The target is a thioredoxin-like fold domain-containing protein from unclassified Alphaproteobacteria: MSKVAWLFVFWVGVLAAMPPTDAARDLQTSAAPGPSLQLIVLEVDGCIYCDVFRRRLLAAYQSSKQGKRAPIRFVNINDPALGDLGLTQPVGIVPTFIMLENNQEIGRIPGLMGHQDFFRAIDYMLIGH

The starting design is a 63-residue minibinder: MWIKISKEYMELVKKYIEVKVDENGNYTVDLAELILMSKKLPPEERKEYDELMERILDYYFSQ

Predicted starting complex, target first:
């Protein structure tokens, strides 16, 4: 009772010969060139003021025009990847907020600030960018 | 860091943490001490303290 299965197997092979589509290559070229802005927050584990920023200011930043233009990323100061950033000087305190344009530092905010002062400092760093 | 608080918050918080007066006469508390005191308090006091602490933080970060 296995005689019917042999008649359909060889016709499936013709449909399976399609090459993969090049859709993945189109994604590789989709980004228009332009300034890449990001806000780096340097932190350590157990940083009280870093936690205050995350709880009190982070959501406001991420929903702001500034935060959409310069997406925020947290980096531990002990992360070896820190050396891959275009920082202009050592980090002396945490949190420190570093504005990068095309992976090069254009400004920084050393330490936690209140809401109004933080956004004013962000806006100042973005002048002409 | 030392943050400015109102006289009302100073009167409520001074039994828990140090309050300093700055050169302009403003009451100030250390933000780290304000946050850390919660874990130093017995559970029966902690709820009242945390409500006060959250009001102080809301005021400071709303400005």
């Amino acid at each position: 009772m296995s005689k019917v299965a042999w008649l359909f197997v060889f016709w499936v092979g013709v449909l399976a010969a399609m090459p993969p589509t090049d859709a993945a290559r189109d994604l590789q070229t989709s980004a228009a060139p332009g300034p890449s802005l990001q806000l780096i927050v340097l932190e350590v584990d157990g940083c009280i003021y870093c936690d205050v920023f995350r709880r009190r200011l982070l959501a406001a930043y991420q929903s702001s025009k500034q935060g959409k233009r310069a997406p925020i990323r947290f980096v531990n100061i002990n992360d070896p990847a820190l050396g891959d950033l275009g920082l202009t000087q050592p980090v002396g305190i945490v949190p420190t907020f570093i504005m990068l344009e095309n992976n090069q530092e254009i400004g920084r905010i050393p330490g936690l600030m209140g809401h109004q002062d933080f956004f004013r400092a962000i806006d100042y760093m973005l002048i002409g960018h | 860091m030392w943050i400015k608080i109102s006289k009302e918050y100073m009167e409520l918080v001074k039994k828990y943490i140090e309050v300093k007066v700055d050169e302009n006469g403003n009451y100030t508390v250390d933000l780290a001490e304000l946050i850390l005191m919660s874990k130093k308090l017995p559970p029966e006091e902690r709820k009242e303290y945390d409500e006060l602490m959250e009001r102080i933080l809301d005021y400071y970060f709303s400005q």

The target's site combines a largely hydrophobic surface (Ile48, Tyr49, Val52, Leu57) with positively charged Arg55 and Arg56 and a stretch from Leu112 to Gln116. The binder meets it with its N-terminus, helices 2 and 3, and its C-terminus. Every structure and outcome here is computed, and none is measured. Each trial edits the parent, the best binder so far.

## Trial 1

L31N/E54S/L57Q/Y60I greatly weakens predicted affinity. In the parent, binder Leu31, Leu57 and Tyr60 rest against target Tyr49, Arg56 and Gly114 respectively, while Glu54 forms salt bridges with both arginines. The variant cannot be placed reliably. Losing hydrophobic surface and a negative charge together may be the cause.

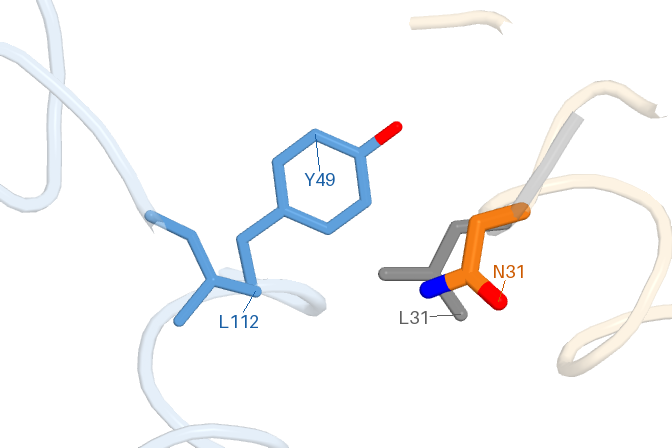
L31N near target Tyr49 and Leu112, overlaid on the parent's pose, with the old side chain gray, the new orange and the target blue. Dashes in these pictures mark polar contacts in a single prediction; the description keeps to bonds found in a majority of the models.

## Trial 2

The M1R/L57F/F61L/Q63K variant is expected to lose much of its affinity, and its position on the target becomes uncertain. Binder Phe61 normally lies against target Val52, Arg56, Leu57, Leu112 and Gly114, a space leucine may underfill. Arg1 also puts a charge where methionine covered target Tyr49 and Leu112.

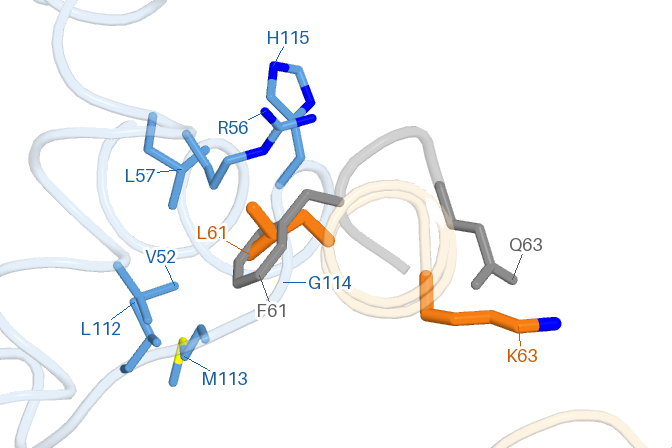
F61L/Q63K with target Val52, Arg56, Leu57 and Leu112 through His115.

## Trial 3

According to the model, M1V/L31V/D58Y/F61V likely diminishes binding sharply. No dependable pose emerges. Three hydrophobic contact residues shrink to valine, which probably cannot reach as far, and binder position 58 loses the charge that paired with target Arg56.

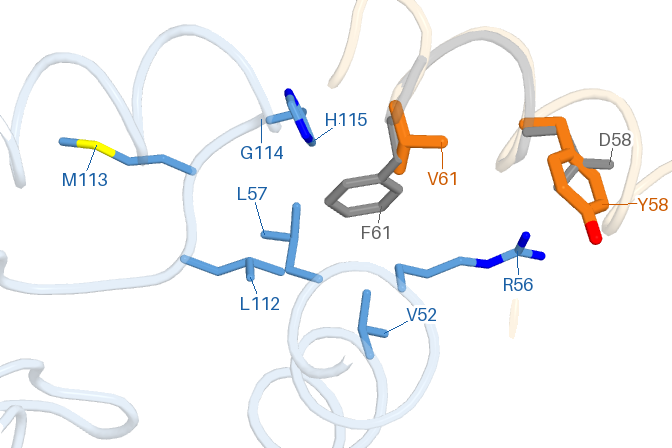
F61V/D58Y overlaid on the parent's pose, with target Val52, Arg56, Leu57 and Leu112 through His115.

## Trial 4

With I35W/E54A, predicted binding drops, and the pose is uncertain. Binder Ile35 sits against target Ile48, where tryptophan may be too bulky. Alanine also cannot make Glu54's salt bridges to the target arginines, so either edit could be responsible.

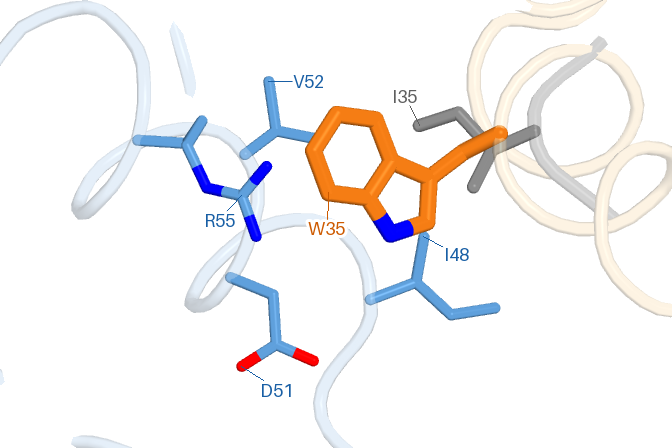
I35W with target Ile48, Asp51, Val52 and Arg55.

## Trial 5

If W2Y/M37K/P43E/E51K is made, the binder is predicted to bind about equally well. None of these positions touches the target consistently, before or after, which may explain why even a charge reversal is tolerated. The parent stays.

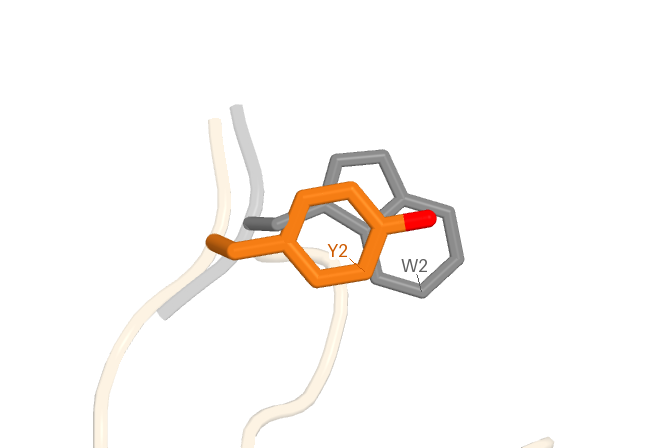
W2Y, with no target residue close enough to draw.

## Trial 6

The E45K/L57M variant appears, in the model, to bind more strongly than the parent. On helix 3, binder Leu57 touched only target Arg56, while the longer, unbranched methionine also reaches Val52. Position 45 has no lasting contact in either design. The added packing is the likelier explanation, though the edits are not tested separately. Both are carried forward.

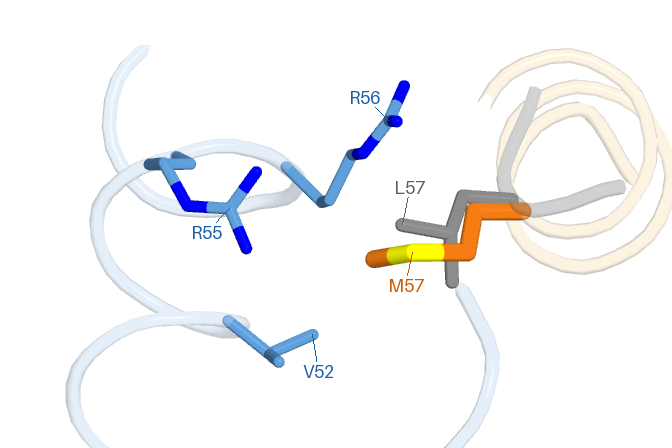
L57M with target Val52, Arg55 and Arg56.

## Trial 7

M37K/M53K/E54D/Y59D improves predicted affinity. Of these binder positions, only 54 engages the target, and the shorter aspartate keeps the salt bridge to Arg56 while giving up the one to Arg55. The contacts do not explain the gain. All four edits join the parent.

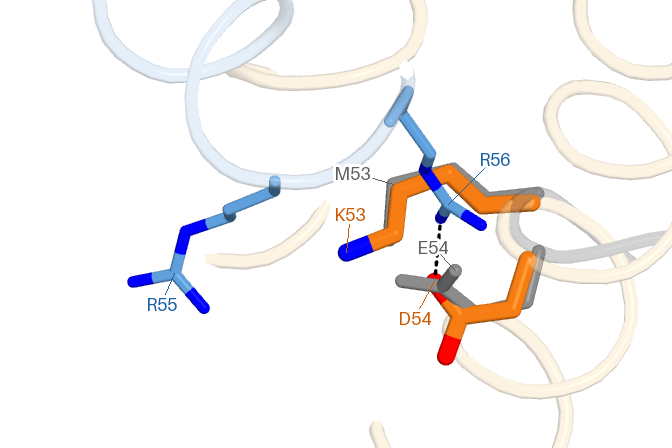
E54D/M53K with target Arg55 and Arg56.

## Trial 8

The Y9N/P43E variant is expected to keep roughly the parent's affinity. These positions, in binder helices 1 and 3, make no stable contact with the target before or after editing. Neither edit is kept.

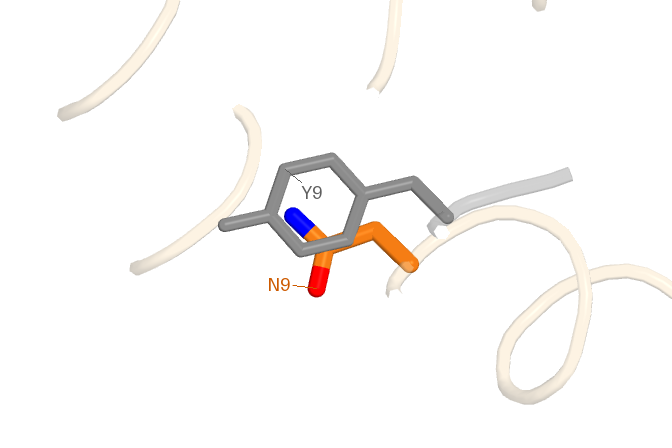
Y9N, with no target residue close enough to draw.

## Trial 9

From what the model says, M57E/D58F likely enhances binding. Binder Glu57 keeps methionine's packing against target Val52 and Arg56, extends it to Arg55, and forms salt bridges with both arginines. Glutamate suits this spot because its short hydrocarbon stem can pack while its tip pairs with positive charge.

There are costs: Phe58 only grazes target Arg56, where Asp58 made a salt bridge, binder Tyr60 leaves target Gly114, and binder Lys53 now sits near the like-charged Arg55. The acid seems better placed at 57 than at 58, and this variant becomes the parent.

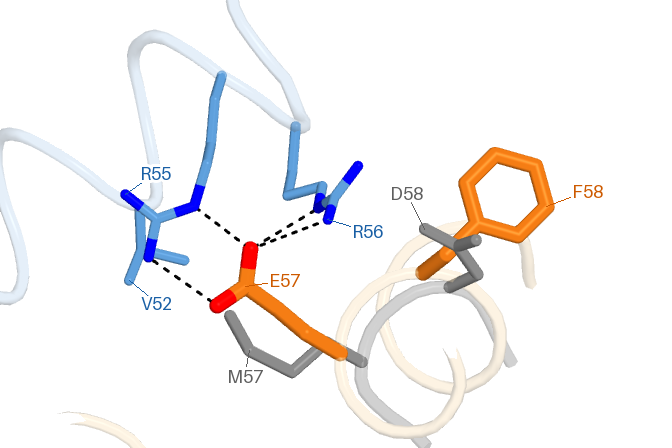
M57E/D58F with target Val52, Arg55 and Arg56.

## Trial 10

Given M1N/D54W, computed binding falls steeply, with no reliable pose. In the parent, binder Met1 lies across target Tyr49, Leu112 and Met113, a surface that small, polar asparagine probably covers poorly. Tryptophan at 54 also removes a salt bridge to target Arg56.

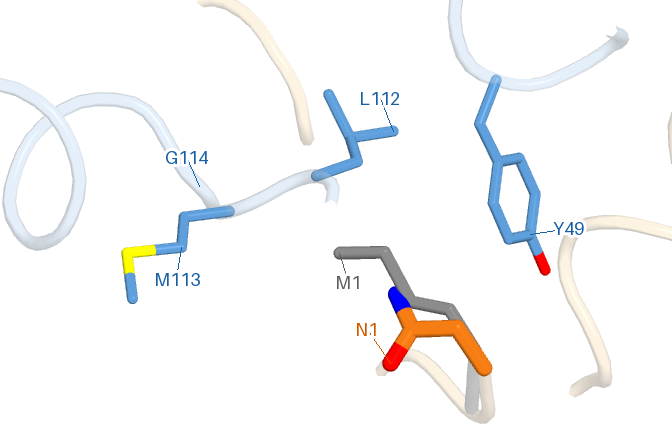
M1N overlaid on the parent's pose, with target Tyr49, Leu112, Met113 and Gly114.

## Trial 11

If M1V/D30P/K53I/E57F is made, the binder should bind far worse, by the model's estimate. Its placement becomes uncertain. Ile53 removes a positive charge near target Arg55, but Phe57 cannot replace glutamate's salt bridges, and Val1 shortens a side chain that touched three target residues. Proline may also disturb the strand at binder position 30, which only brushed target Tyr49.

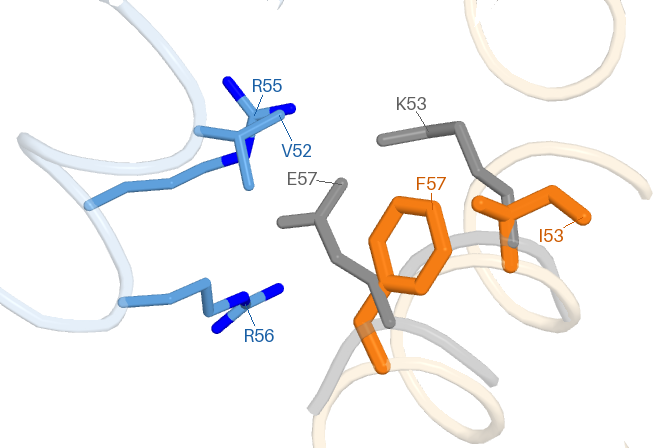
E57F/K53I overlaid on the parent's pose, with target Val52, Arg55 and Arg56.

## Trial 12

The K53R/D54E/E57L/F58D variant seems, as modelled, to bind much less strongly than the parent. Much looks favorable: binder Glu54 bridges both target arginines, Asp58 bridges Arg56, Tyr60 returns to Gly114, and Arg53 avoids the close approach to Arg55. Leu57, however, only skims Arg56, losing glutamate's packing and salt bridges. This suggests that neighboring acids cannot substitute for a well-seated residue at 57.

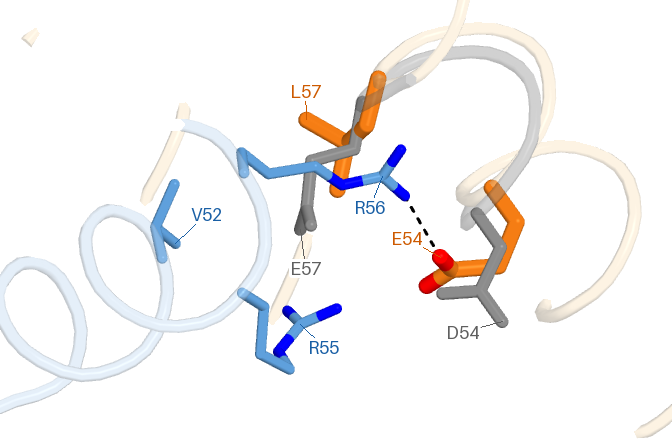
E57L/D54E with target Val52, Arg55 and Arg56.

## Trial 13

L31M/E57Q severely weakens predicted affinity and leaves no trustworthy pose. Glutamine has nearly glutamate's shape but no charge, so the result fits a role for the salt bridges at binder position 57. Leu31, which nestles against target Tyr49 and Val52, changes too and may share responsibility.

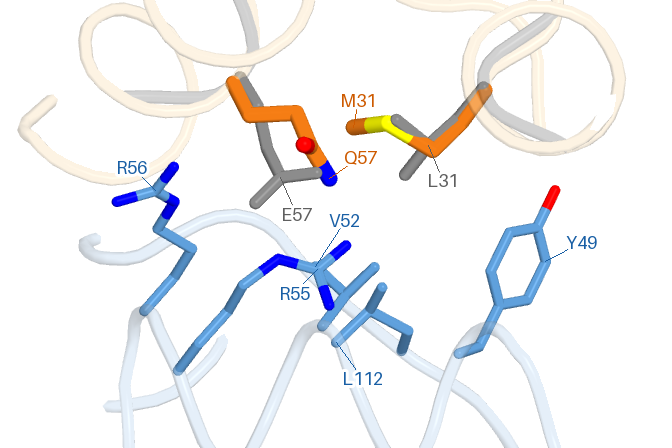
E57Q/L31M overlaid on the parent's pose, with target Tyr49, Val52, Arg55, Arg56 and Leu112.

## Trial 14

The L36Y/E57I variant is expected to lose a great deal of affinity, and the model cannot settle its position. Branched, uncharged isoleucine cannot form salt bridges with the target arginines. Tyrosine may also crowd target Ile48, against which binder Leu36 fits in the parent.

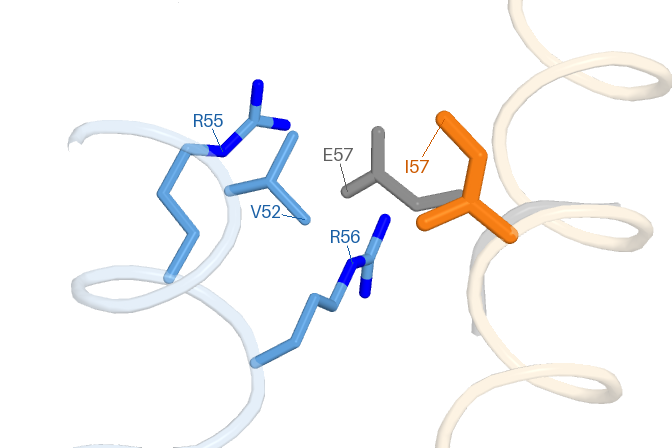
E57I with target Val52, Arg55 and Arg56.

## Trial 15

The model indicates that M1Y/Q63L likely diminishes binding substantially. Binder Tyr1 keeps the backbone hydrogen bond to target Tyr49 and still touches Tyr49 and Leu112, but loses Met113. At the other terminus, Leu63 only grazes target His115 and Gln116, and the backbone hydrogen bond to Gln116 disappears. Loosening both ends may account for the drop.

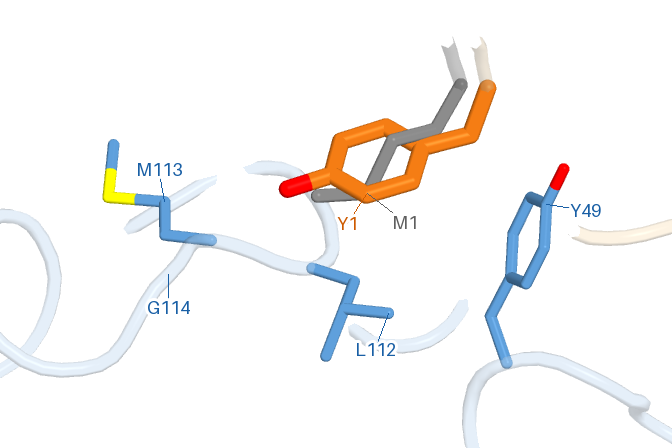
M1Y with target Tyr49, Leu112, Met113 and Gly114.

## Trial 16

With M1A/K53S/F58L/Q63R, predicted binding drops sharply. Binder Ala1 retains the backbone hydrogen bond to target Tyr49 but none of methionine's packing. Arg63 loses the hydrogen bond to target Gln116, making only glancing contact there and at His115. Ser53 removes the like-charge pairing, Leu58 settles against target Arg56, and binder Tyr60 regains Gly114, but these gains apparently cannot offset the losses at the termini.

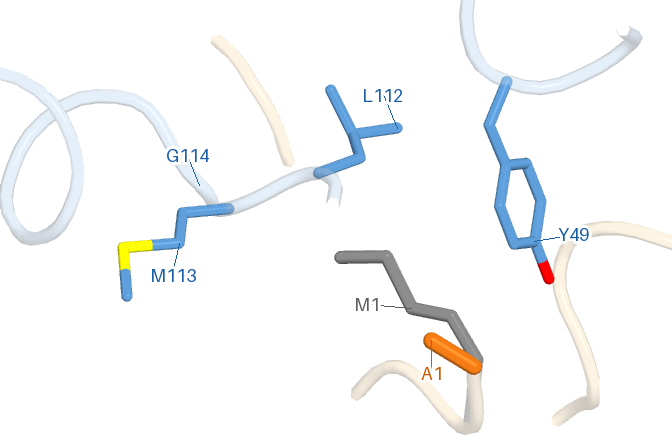
M1A with target Tyr49, Leu112, Met113 and Gly114.

## The final design

The best design overall comes from trial 9: MWIKISKEYMELVKKYIEVKVDENGNYTVDLAELILKSKKLPPEKRKEYDELKDRIEFDYFSQ

It differs from the start by M37K/E45K/M53K/E54D/L57E/D58F/Y59D. It is predicted to bind far better, with a confidently modelled interface.

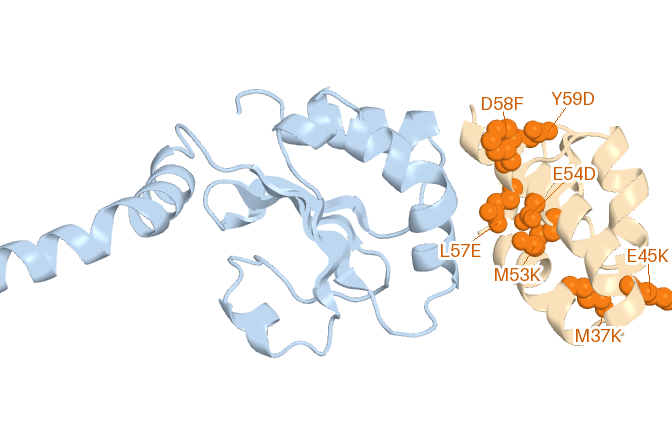
The final complex, with the target pale blue, the binder pale orange and side chains that differ from the start as orange spheres.

## What this target wants

The predictions favor acidic side chains facing target Arg55 and Arg56, especially a glutamate at binder position 57 that also packs against Val52, supported by an aspartate at 54. Around these, they favor retaining the binder's hydrophobic contacts: Phe61 among target Val52, Arg56, Leu57, Leu112 and Gly114; Leu31 and Ala32 on Tyr49; and Ile35 and Leu36 on Ile48. At the ends, they favor Met1, whose long, flexible side chain spans target Tyr49, Leu112 and Met113, and Gln63, hydrogen-bonded to Gln116.

The changes to avoid are neutralizing Glu57, shrinking Met1 or Phe61, placing large aromatics against target Ile48, and replacing the terminal residues. Binder positions away from the interface, such as 2, 9, 43 and 51, appear tolerant. Because every trial combines edits, these preferences for individual positions remain inferences.